Nanobody variants against a Pseudovibrio DUF1330 protein

The nanobody covered a mostly helical surface of a DUF1330 domain-containing protein from Pseudovibrio, where exposed phenylalanine rings and small side chains lay among charged residues. All structures and binding effects here were computed rather than measured, and they may be mistaken.

Target sequence: MPKAYWVARVNIKDPDIYRFYMEAAPSVLRKHTGRILARGDKAEQLEGQEYHRHVIVEFDSMEDALNCYHSPEYQTAREFRNGIADVETVIVEGVD

Starting nanobody, numbered sequentially rather than by an antibody scheme: EVQLVESGGGQVETGGSLRLSCQASGSLADVKIFAWFRQRPGKEREFVATIDRDDDDTTYGSSVKGRFTISRDNAKSTVYLQMNSLKPEDTAVYYCYAWKKDEFSWGQGTQVTVSS

Backbone model:
């Protein structure tokens, strides 16, 4: 089965609250086969709208990535960041 | 497993106060934080306050900072939310929350209604 890639771009409005999301989310991702390939603020903005934080997570399948996002555990972690960060997230199927 | 039961909701006039209680039971030894969230009519559930289990460090949402206080009583396994200077915008269902290792627990919620 092809892998899937969760790609997120984030501008954080309240870092004190956002840290709870950063503490809670990784274990949920791992529980659903997620493996963080890239994360952080060291990035080169080349074109388009600027985001200061980027995350790439690999999953064993599109189904695993979608199940993670829609899981009660992930949605609970996500609630820490509601209203205090601008987040764009897409899940894209890998090649092969 | 952690079980959470909220109480203390009700109706109050603008400017009034309420204290919410959350009774925690079950395996509490590894709880990292307790928190309150709320869901206002037509809105997504949003963060209100946290308290760290080990050092009682607190964090508040901007709309409630200075008016609400989260606290706990270890002997009673209870988490409180003291809500002062209440506004109609504070009308919501308030949920108790606990984070234990990789597990999250929610209470059933308690309704707070602030009238003009």
């Amino acid at each position: 089965m092809p892998k899937a890639y969760w790609v997120a771009r984030v501008n954080i409005k309240d870092p004190d609250i956002y840290r709870f999301y950063m503490e809670a989310a990784p274990s949920v991702l791992r529980k659903h086969t997620g493996r963080i390939l890239a994360r952080g603020d060291k990035a080169e903005q080349l074109e388009g709208q600027e985001y200061h934080r980027h995350v790439i997570v690999e999953f064993d399948s599109m189904e695993d990535a979608l199940n993670c996002y829609h899981s009660p555990e992930y949605q609970t972690a996500r609630e820490f960041r509601n209203g205090i960060a601008d987040v764009e997230t897409v899940i894209v199927e890998g090649v092969d | 497993e952690v079980q959470l039961v909220e109480s203390g909701g009700g109706q109050v006039e603008t400017g009034g106060s309420l204290r919410l209680s959350c009774q925690a039971s079950g395996s509490l030894a590894d709880v990292k934080i307790f928190a309150w969230f709320r869901q206002r009519p037509g809105k997504e559930r949003e963060f209100v306050a946290t308290i760290d289990r080990d050092d009682d460090d607190t964090t508040y949402g901007s709309s409630v900072k200075g008016r609400f206080t989260i606290s706990r009583d270890n002997a009673k396994s209870t988490v409180y939310l003291q809500m002062n200077s209440l506004k109609p915008e504070d009308t919501a269902v308030y949920y108790c929350y606990a984070w234990k290792k990789d597990e999250f627990s929610w209470g059933q919620g308690t309704q707070v209604t602030v009238s003009s």

At the start, binder Ile33 in CDR1 and Thr50 and Thr59 in CDR2 surrounded target Phe20. The binder's CDR3 reached target Glu23, Ala24 and Ser27 on one helix and Glu73, Thr76 and Phe80 on another, while its framework met target Ile17 and the stretch from Thr76 to Asn82. Each variant changed the best nanobody so far, called the incumbent.

Variant 1, Asp52Glu in CDR2, was predicted to be helpful and became the incumbent. The aspartate had no stable partner, whereas the glutamate formed a salt bridge with target Arg19, probably because its extra methylene brought the charge within reach. Binder Thr59 also gained contact with target Asp16.

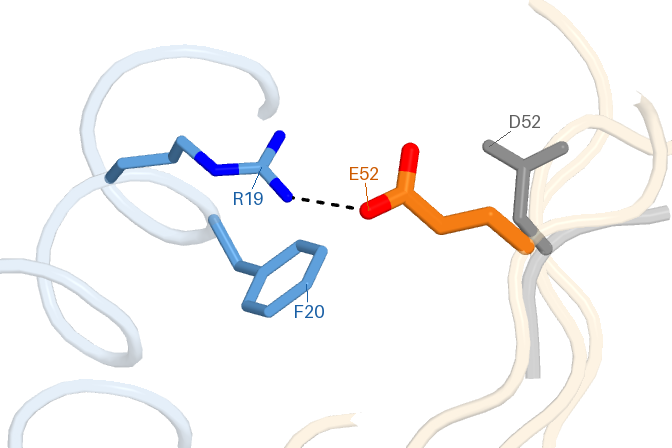
Asp52Glu is shown with the old side chain gray, the new one orange, and target Arg19 and Phe20 blue. Only one of the repeated predictions is pictured each time, with dashes for its possible hydrogen bonds; the description keeps to bonds found in a majority of the models.

Variant 2, Lys32Arg + Thr50Arg, was predicted to be very harmful and was dropped. Binder Lys32 in CDR1 had paired with target Glu23, and binder Thr50 had rested on target Phe20. The variant could not be placed reliably. A long, charged arginine may have suited the aromatic patch poorly, but the changes were not separated.

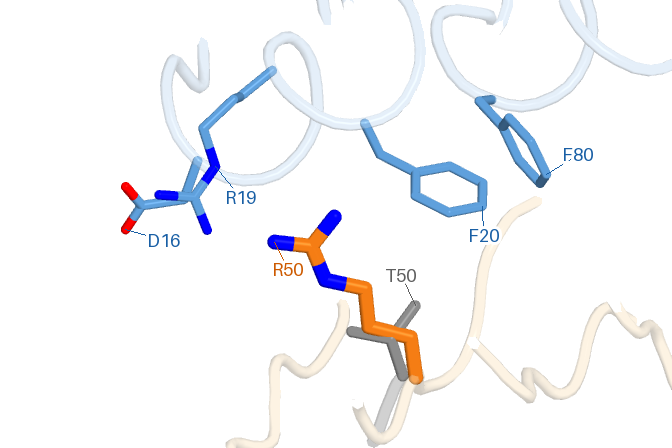
Thr50Arg is shown with target Asp16, Arg19, Phe20 and Phe80.

With variant 3, Lys32Glu + Asp102Lys, predicted affinity fell sharply, and the incumbent stayed. Binder Lys32 had its salt bridge to target Glu23, and Asp102 in CDR3 had a backbone hydrogen bond with target Lys31. No trustworthy complex emerged, though each charge reversal could have set like charges side by side.

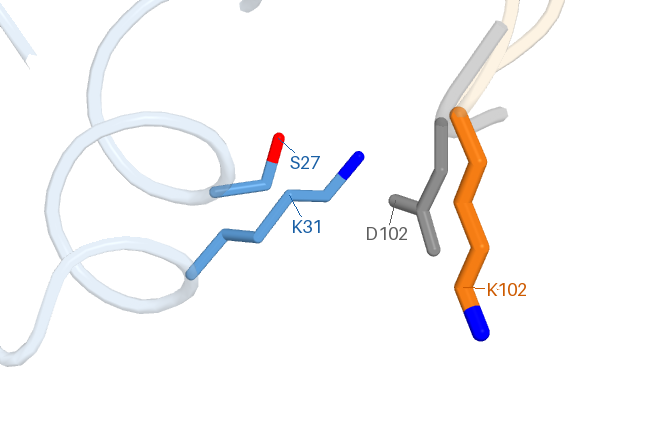
Asp102Lys appears beside target Ser27 and Lys31.

Variant 4, Glu52Trp + Phe104Val, was predicted to diminish binding greatly and was discarded. It removed the acid paired with target Arg19 and the CDR3 ring that lay against target Ala24, Val28 and Thr76. Either loss could have mattered, but the new arrangement was too uncertain to interpret.

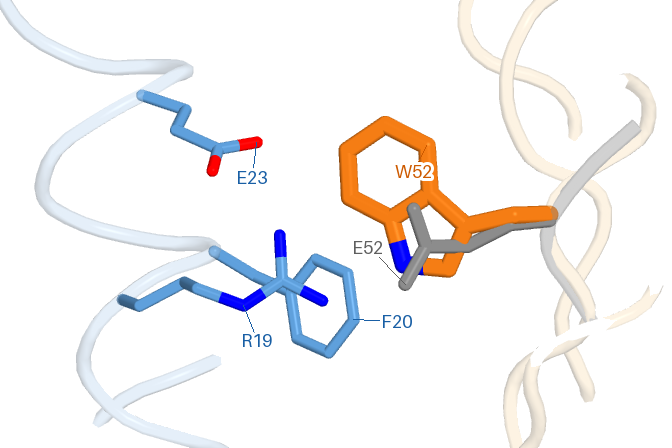
Glu52Trp is overlaid on the earlier design's pose near target Arg19, Phe20 and Glu23.

Variant 5, Ile33Leu + Trp99Gln + Lys100Glu, was predicted to be harmless but no better, so it was not adopted. Leucine kept the isoleucine's contact with target Phe20 but not Phe80. In CDR3, the tryptophan had covered target Glu23 and Ala24, while glutamine only grazed Ala24 and Phe80. Binder position 100 had no lasting contact in either form. The lost packing was apparently dispensable or offset.

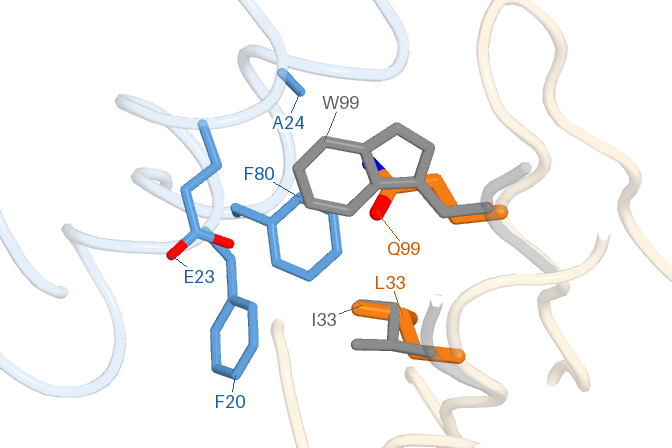
Trp99Gln and Ile33Leu are drawn with target Phe20, Glu23, Ala24 and Phe80.

In variant 6, Thr50Val + Trp99Arg, the modelled interface improved, and both changes were carried forward. Valine met target Phe20 as threonine had, with a methyl replacing the hydroxyl, a plausible gain beside a nonpolar ring. Arginine kept the tryptophan's contact with target Ala24 and made a salt bridge to Glu23. Binder Glu52 also settled against target Phe20. Neither change could be credited alone.

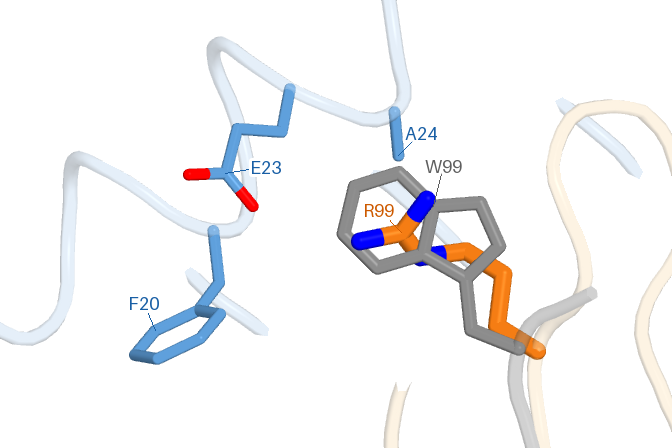
Trp99Arg is shown with target Phe20, Glu23 and Ala24.

Variant 7, Arg99Glu + Lys101Gly + Phe104Val, lowered predicted affinity and was set aside. Glutamate lost the salt bridge to target Glu23, which probably repelled it, and only brushed Ala24. The phenylalanine had by now spanned target Pro72, Glu73 and Thr76, but valine reached only Thr76. Binder position 101 stayed without a stable partner. Elsewhere, binder Ile33 left target Phe80, and framework Trp106 lost its hydrogen bond to target Thr76.

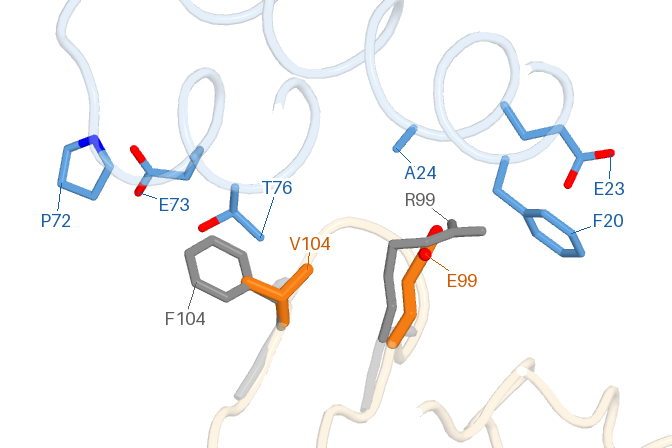
Arg99Glu and Phe104Val appear with target Glu23, Ala24, Pro72, Glu73 and Thr76.

Variant 8, Val50Met + Arg99Gln + Phe104Leu, was predicted to be strongly harmful and was not kept. It lengthened the side chain on target Phe20, removed the charge facing Glu23 and replaced the ring over Thr76. Without a dependable model of the complex, the cause remained open.

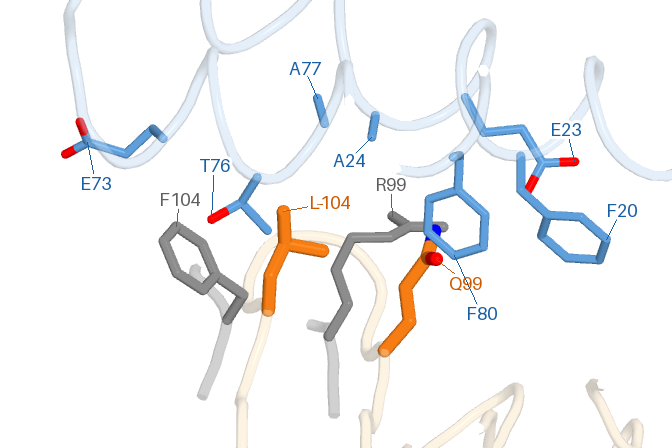
Phe104Leu and Arg99Gln are shown among target Glu23, Ala24, Glu73, Thr76 and Phe80.

With variant 9, Ile33Val + Tyr97Phe, the modelled interface deteriorated, and the incumbent held. The shorter valine retained target Phe20 but lost Phe80. At CDR3 position 97, phenylalanine lay against target Thr76 and Phe80 just as tyrosine had. Binder Phe104 shifted from target Pro72 toward Ala24 and Ala77.

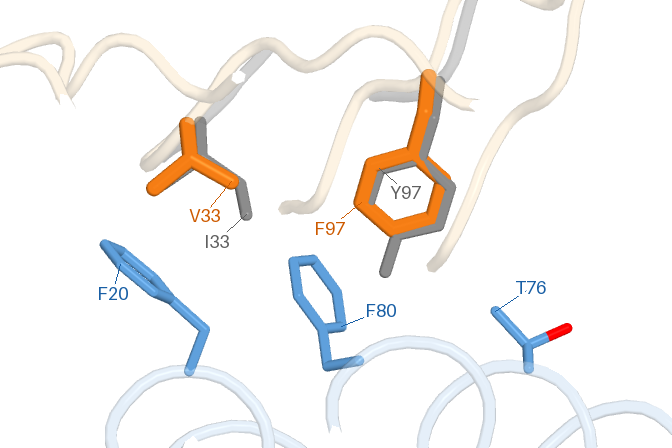
Tyr97Phe and Ile33Val are drawn beside target Phe20, Thr76 and Phe80.

Variant 10, Tyr97Asp, made predicted affinity fall steeply and was rejected. Aspartate kept none of the tyrosine's packing against target Thr76 and Phe80. Binder Arg99 moved toward those residues, abandoning target Glu23 and Ala24. This single change suggested that position 97 needed nonpolar surface, since a short carboxylate covers little and is costly to remove from water.

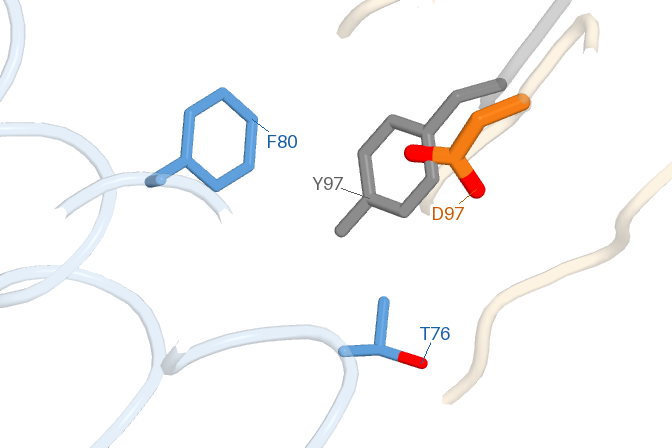
Tyr97Asp is shown with target Thr76 and Phe80.

Variant 11, Val50Thr + Phe104Val, was predicted to diminish binding markedly and was dropped. Threonine still touched target Phe20 but returned a hydroxyl to that nonpolar site. The new valine held target Thr76 without Pro72 or Glu73, and binder Ile33 lost target Phe80. Both changes may have weakened the hydrophobic packing.

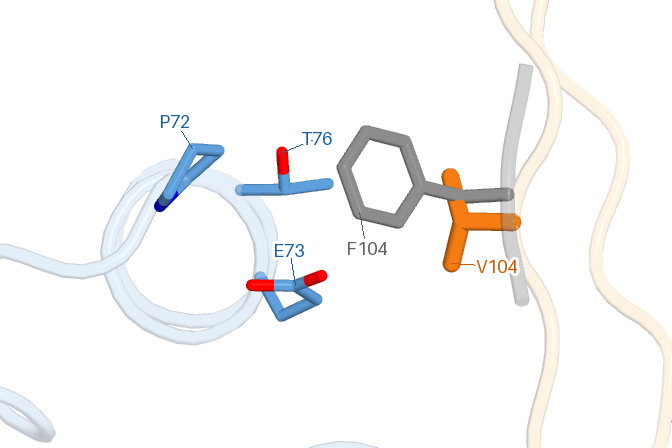
Phe104Val appears with target Pro72, Glu73 and Thr76.

In variant 12, Arg99Tyr + Phe104Ala, the modelled interface deteriorated badly, leaving the incumbent in place. Tyrosine stayed against target Ala24 but had no charge to pair with Glu23. Alanine kept only target Thr76 from the phenylalanine's patch. The share of each loss was unknown.

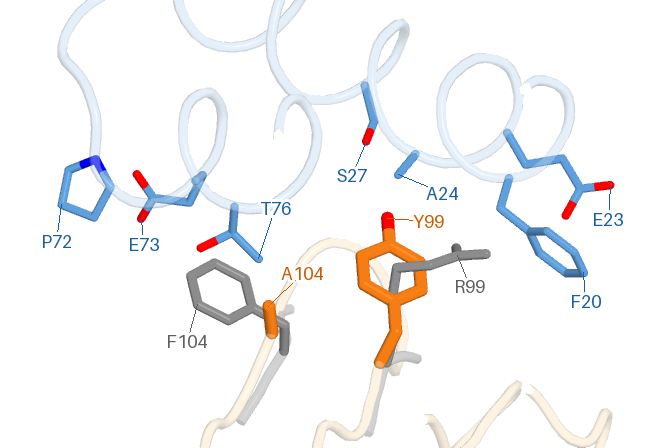
Arg99Tyr and Phe104Ala are shown with target Glu23, Ala24, Pro72, Glu73 and Thr76.

Variant 13, Tyr97Arg + Phe104Leu, was predicted to be very harmful and was discarded. The old rings had together covered target Pro72, Glu73, Thr76 and Phe80, and their replacements gave no reliable binding geometry. A charge at binder position 97 may again have been unwelcome, though this pair did not isolate it.

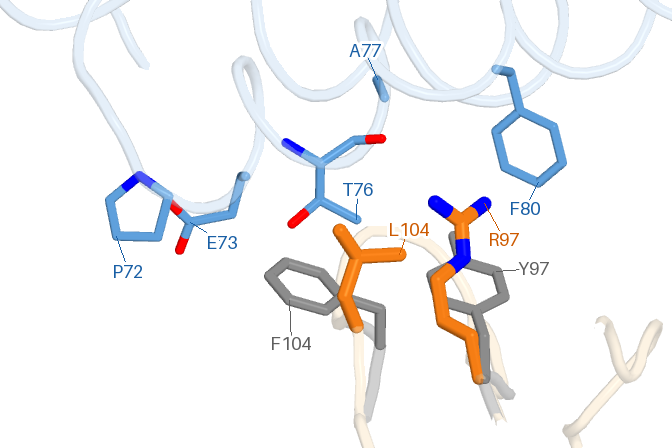
Tyr97Arg and Phe104Leu are overlaid on the earlier design's pose near target Pro72, Glu73, Thr76 and Phe80.

Variant 14, Ile33Val alone, was predicted to diminish binding and was not kept. Valine again held target Phe20 and lost Phe80, so this change could have accounted for variant 9. Leucine had also lost that contact in variant 5 without a net penalty, which pointed to side-chain size more than to the particular contact.

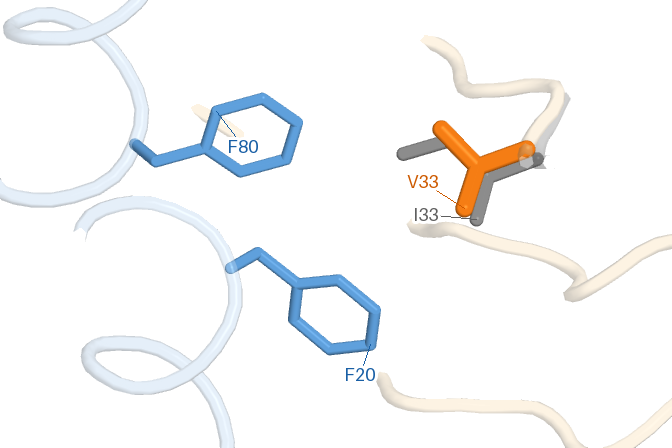
Ile33Val is drawn with target Phe20 and Phe80.

With variant 15, Tyr97Leu + Phe104Asn, predicted affinity rose, giving a new incumbent. Leucine preserved the packing against target Thr76 and Phe80, so a ring was apparently unnecessary. Asparagine touched only target Thr76, like the earlier valine and alanine, but binder Asp102 now lay against target Ser27 and Val28 and formed a salt bridge with Lys31. Those gains may have outweighed the loss of binder Arg99's bridge to target Glu23 and framework Arg45's backbone hydrogen bond with target Asn82.

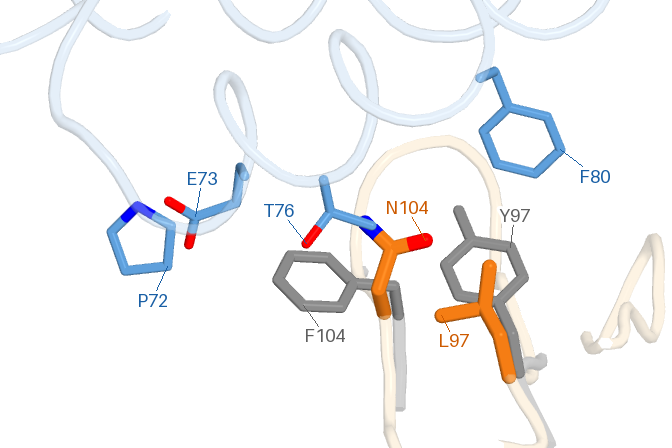
Phe104Asn and Tyr97Leu appear with target Pro72, Glu73, Thr76 and Phe80.

Variant 16, Leu97Phe + Arg99Asn, was predicted to be severely harmful and was rejected. Phenylalanine kept the leucine's partners. The arginine had been hydrogen bonded to the backbone of target Phe20 while lying along Ala24 and Phe80, and asparagine, probably too short, held none of these. Binder Asp102 also left target Ser27, and framework Glu44 lost a hydrogen bond to target Asn82.

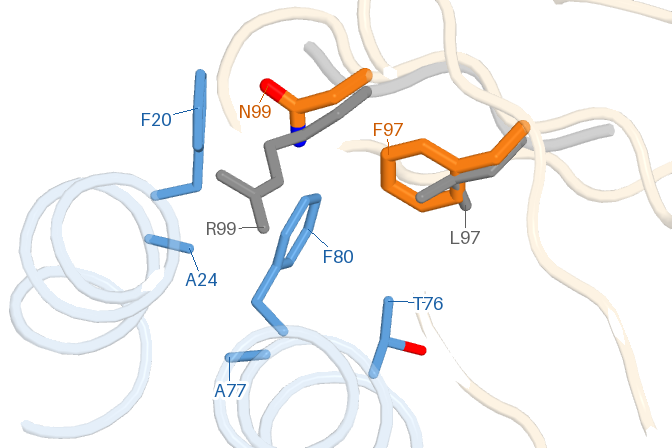
Arg99Asn and Leu97Phe are shown with target Phe20, Ala24, Thr76, Ala77 and Phe80.

In variant 17, Glu52Asp + Asn104Asp, predicted affinity fell, and the incumbent remained. Shortening binder residue 52 cost the salt bridge to target Arg19 and the contact with Phe20, consistent with variant 1. Binder Asp104 still met target Thr76, though its charge may have sat poorly near target Glu73. Binder Arg45 regained target Asn82, but binder Leu97 lost its packing against target Thr76, as did binder Asp102 against target Ser27 and Val28.

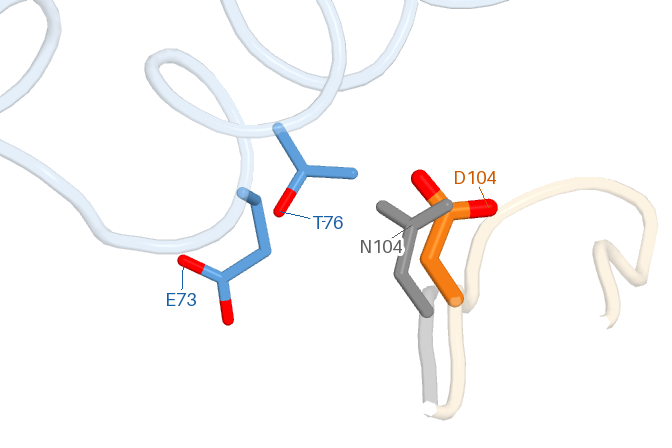
Asn104Asp is drawn beside target Glu73 and Thr76.

Variant 18, Thr59Ser + Arg99Tyr, was predicted to diminish binding greatly and was dropped. Threonine had rested on target Asp16, whereas serine only skimmed Asp16, Ile17 and Phe20. Tyrosine kept target Ala24 but lacked the arginine's hold on Phe80 and the Phe20 backbone. Binder Asp102 drew back from target Ser27 and Val28, and the restored bond from binder Arg45 to target Asn82 evidently did not compensate.

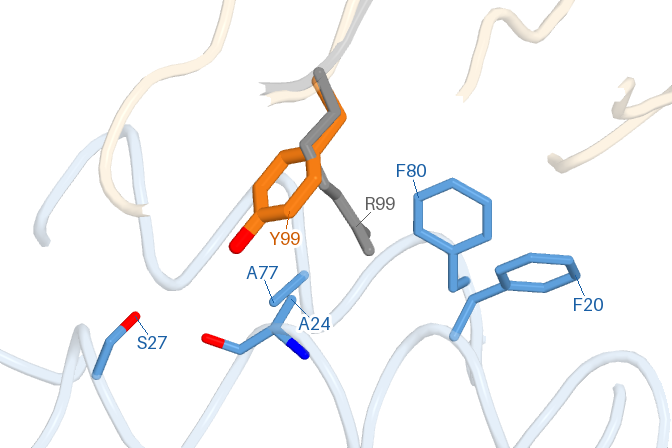
Arg99Tyr appears among target Phe20, Ala24, Ser27, Ala77 and Phe80.

Variant 19, Ile33Leu + Lys101Arg + Asp102Ile, was predicted to boost binding and was adopted whole. The lysine had sat near the like charge of target Arg30, whereas arginine hydrogen bonded to target Ser27. Binder Ile102 gave up the aspartate's polar links to target Ser27 and Lys31 and lay against Ala24 and Val28, a plausible nonpolar match. Leucine kept only target Phe20. Binder Arg45 regained target Asn82 and binder Thr59 met target Phe20, although binder Glu52 came near the like-charged target Glu23. No single change could take the credit.

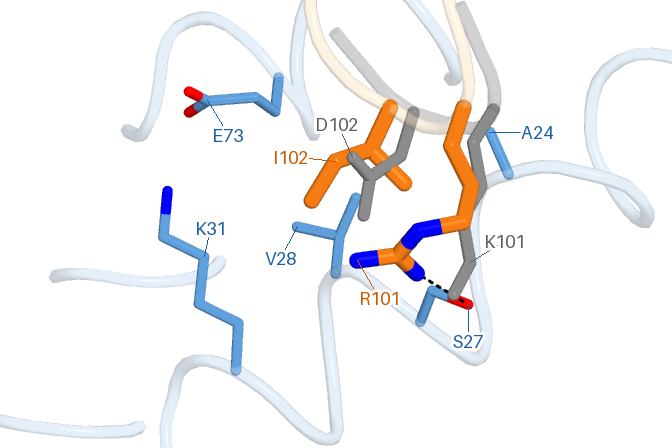
Asp102Ile and Lys101Arg are shown with target Ala24, Ser27, Val28, Lys31 and Glu73.

Variant 19 was the best design overall, with a confidently modelled interface and predicted binding far better than at the start. It carried Ile33Leu + Thr50Val + Asp52Glu + Tyr97Leu + Trp99Arg + Lys101Arg + Asp102Ile + Phe104Asn, and its Arg99 again paired with target Glu23.

Final nanobody: EVQLVESGGGQVETGGSLRLSCQASGSLADVKLFAWFRQRPGKEREFVAVIERDDDDTTYGSSVKGRFTISRDNAKSTVYLQMNSLKPEDTAVYYCLARKRIENSWGQGTQVTVSS

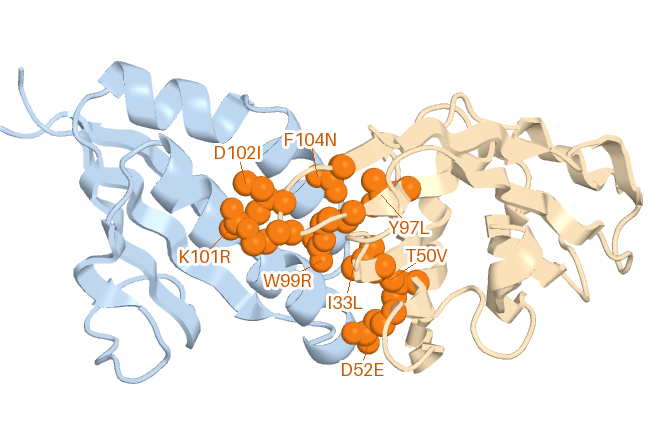
The final complex is shown with the target pale blue, the binder pale orange and the side chains that differ from the start as orange spheres.

The predictions favored nonpolar cover for target Phe20 and Phe80, with isoleucine or leucine at binder position 33, valine at 50 and leucine at 97. Beside this patch they favored long charged side chains: glutamate at 52 to reach target Arg19, and arginine at 99 for target Glu23 and the Phe20 backbone. Further along CDR3, the preferred combination put Arg101 on target Ser27, Ile102 on target Ala24 and Val28, and Asn104 on target Thr76. Of the retained changes, only Asp52Glu was tested alone. Framework Phe37, Glu44, Arg45, Phe47 and Trp106 carried the rest of the interface, mainly from target Thr76 to Asn82, and were never varied.

The predictions disfavored shortening binder residue 33 or 52 and placing a charge at 97. Combinations also fared poorly when they put a long side chain at 50, altered Lys32 or replaced Arg99. Giving up the ring at 104 was favored only as asparagine alongside Leu97, which suggested that these CDR3 positions were best chosen together.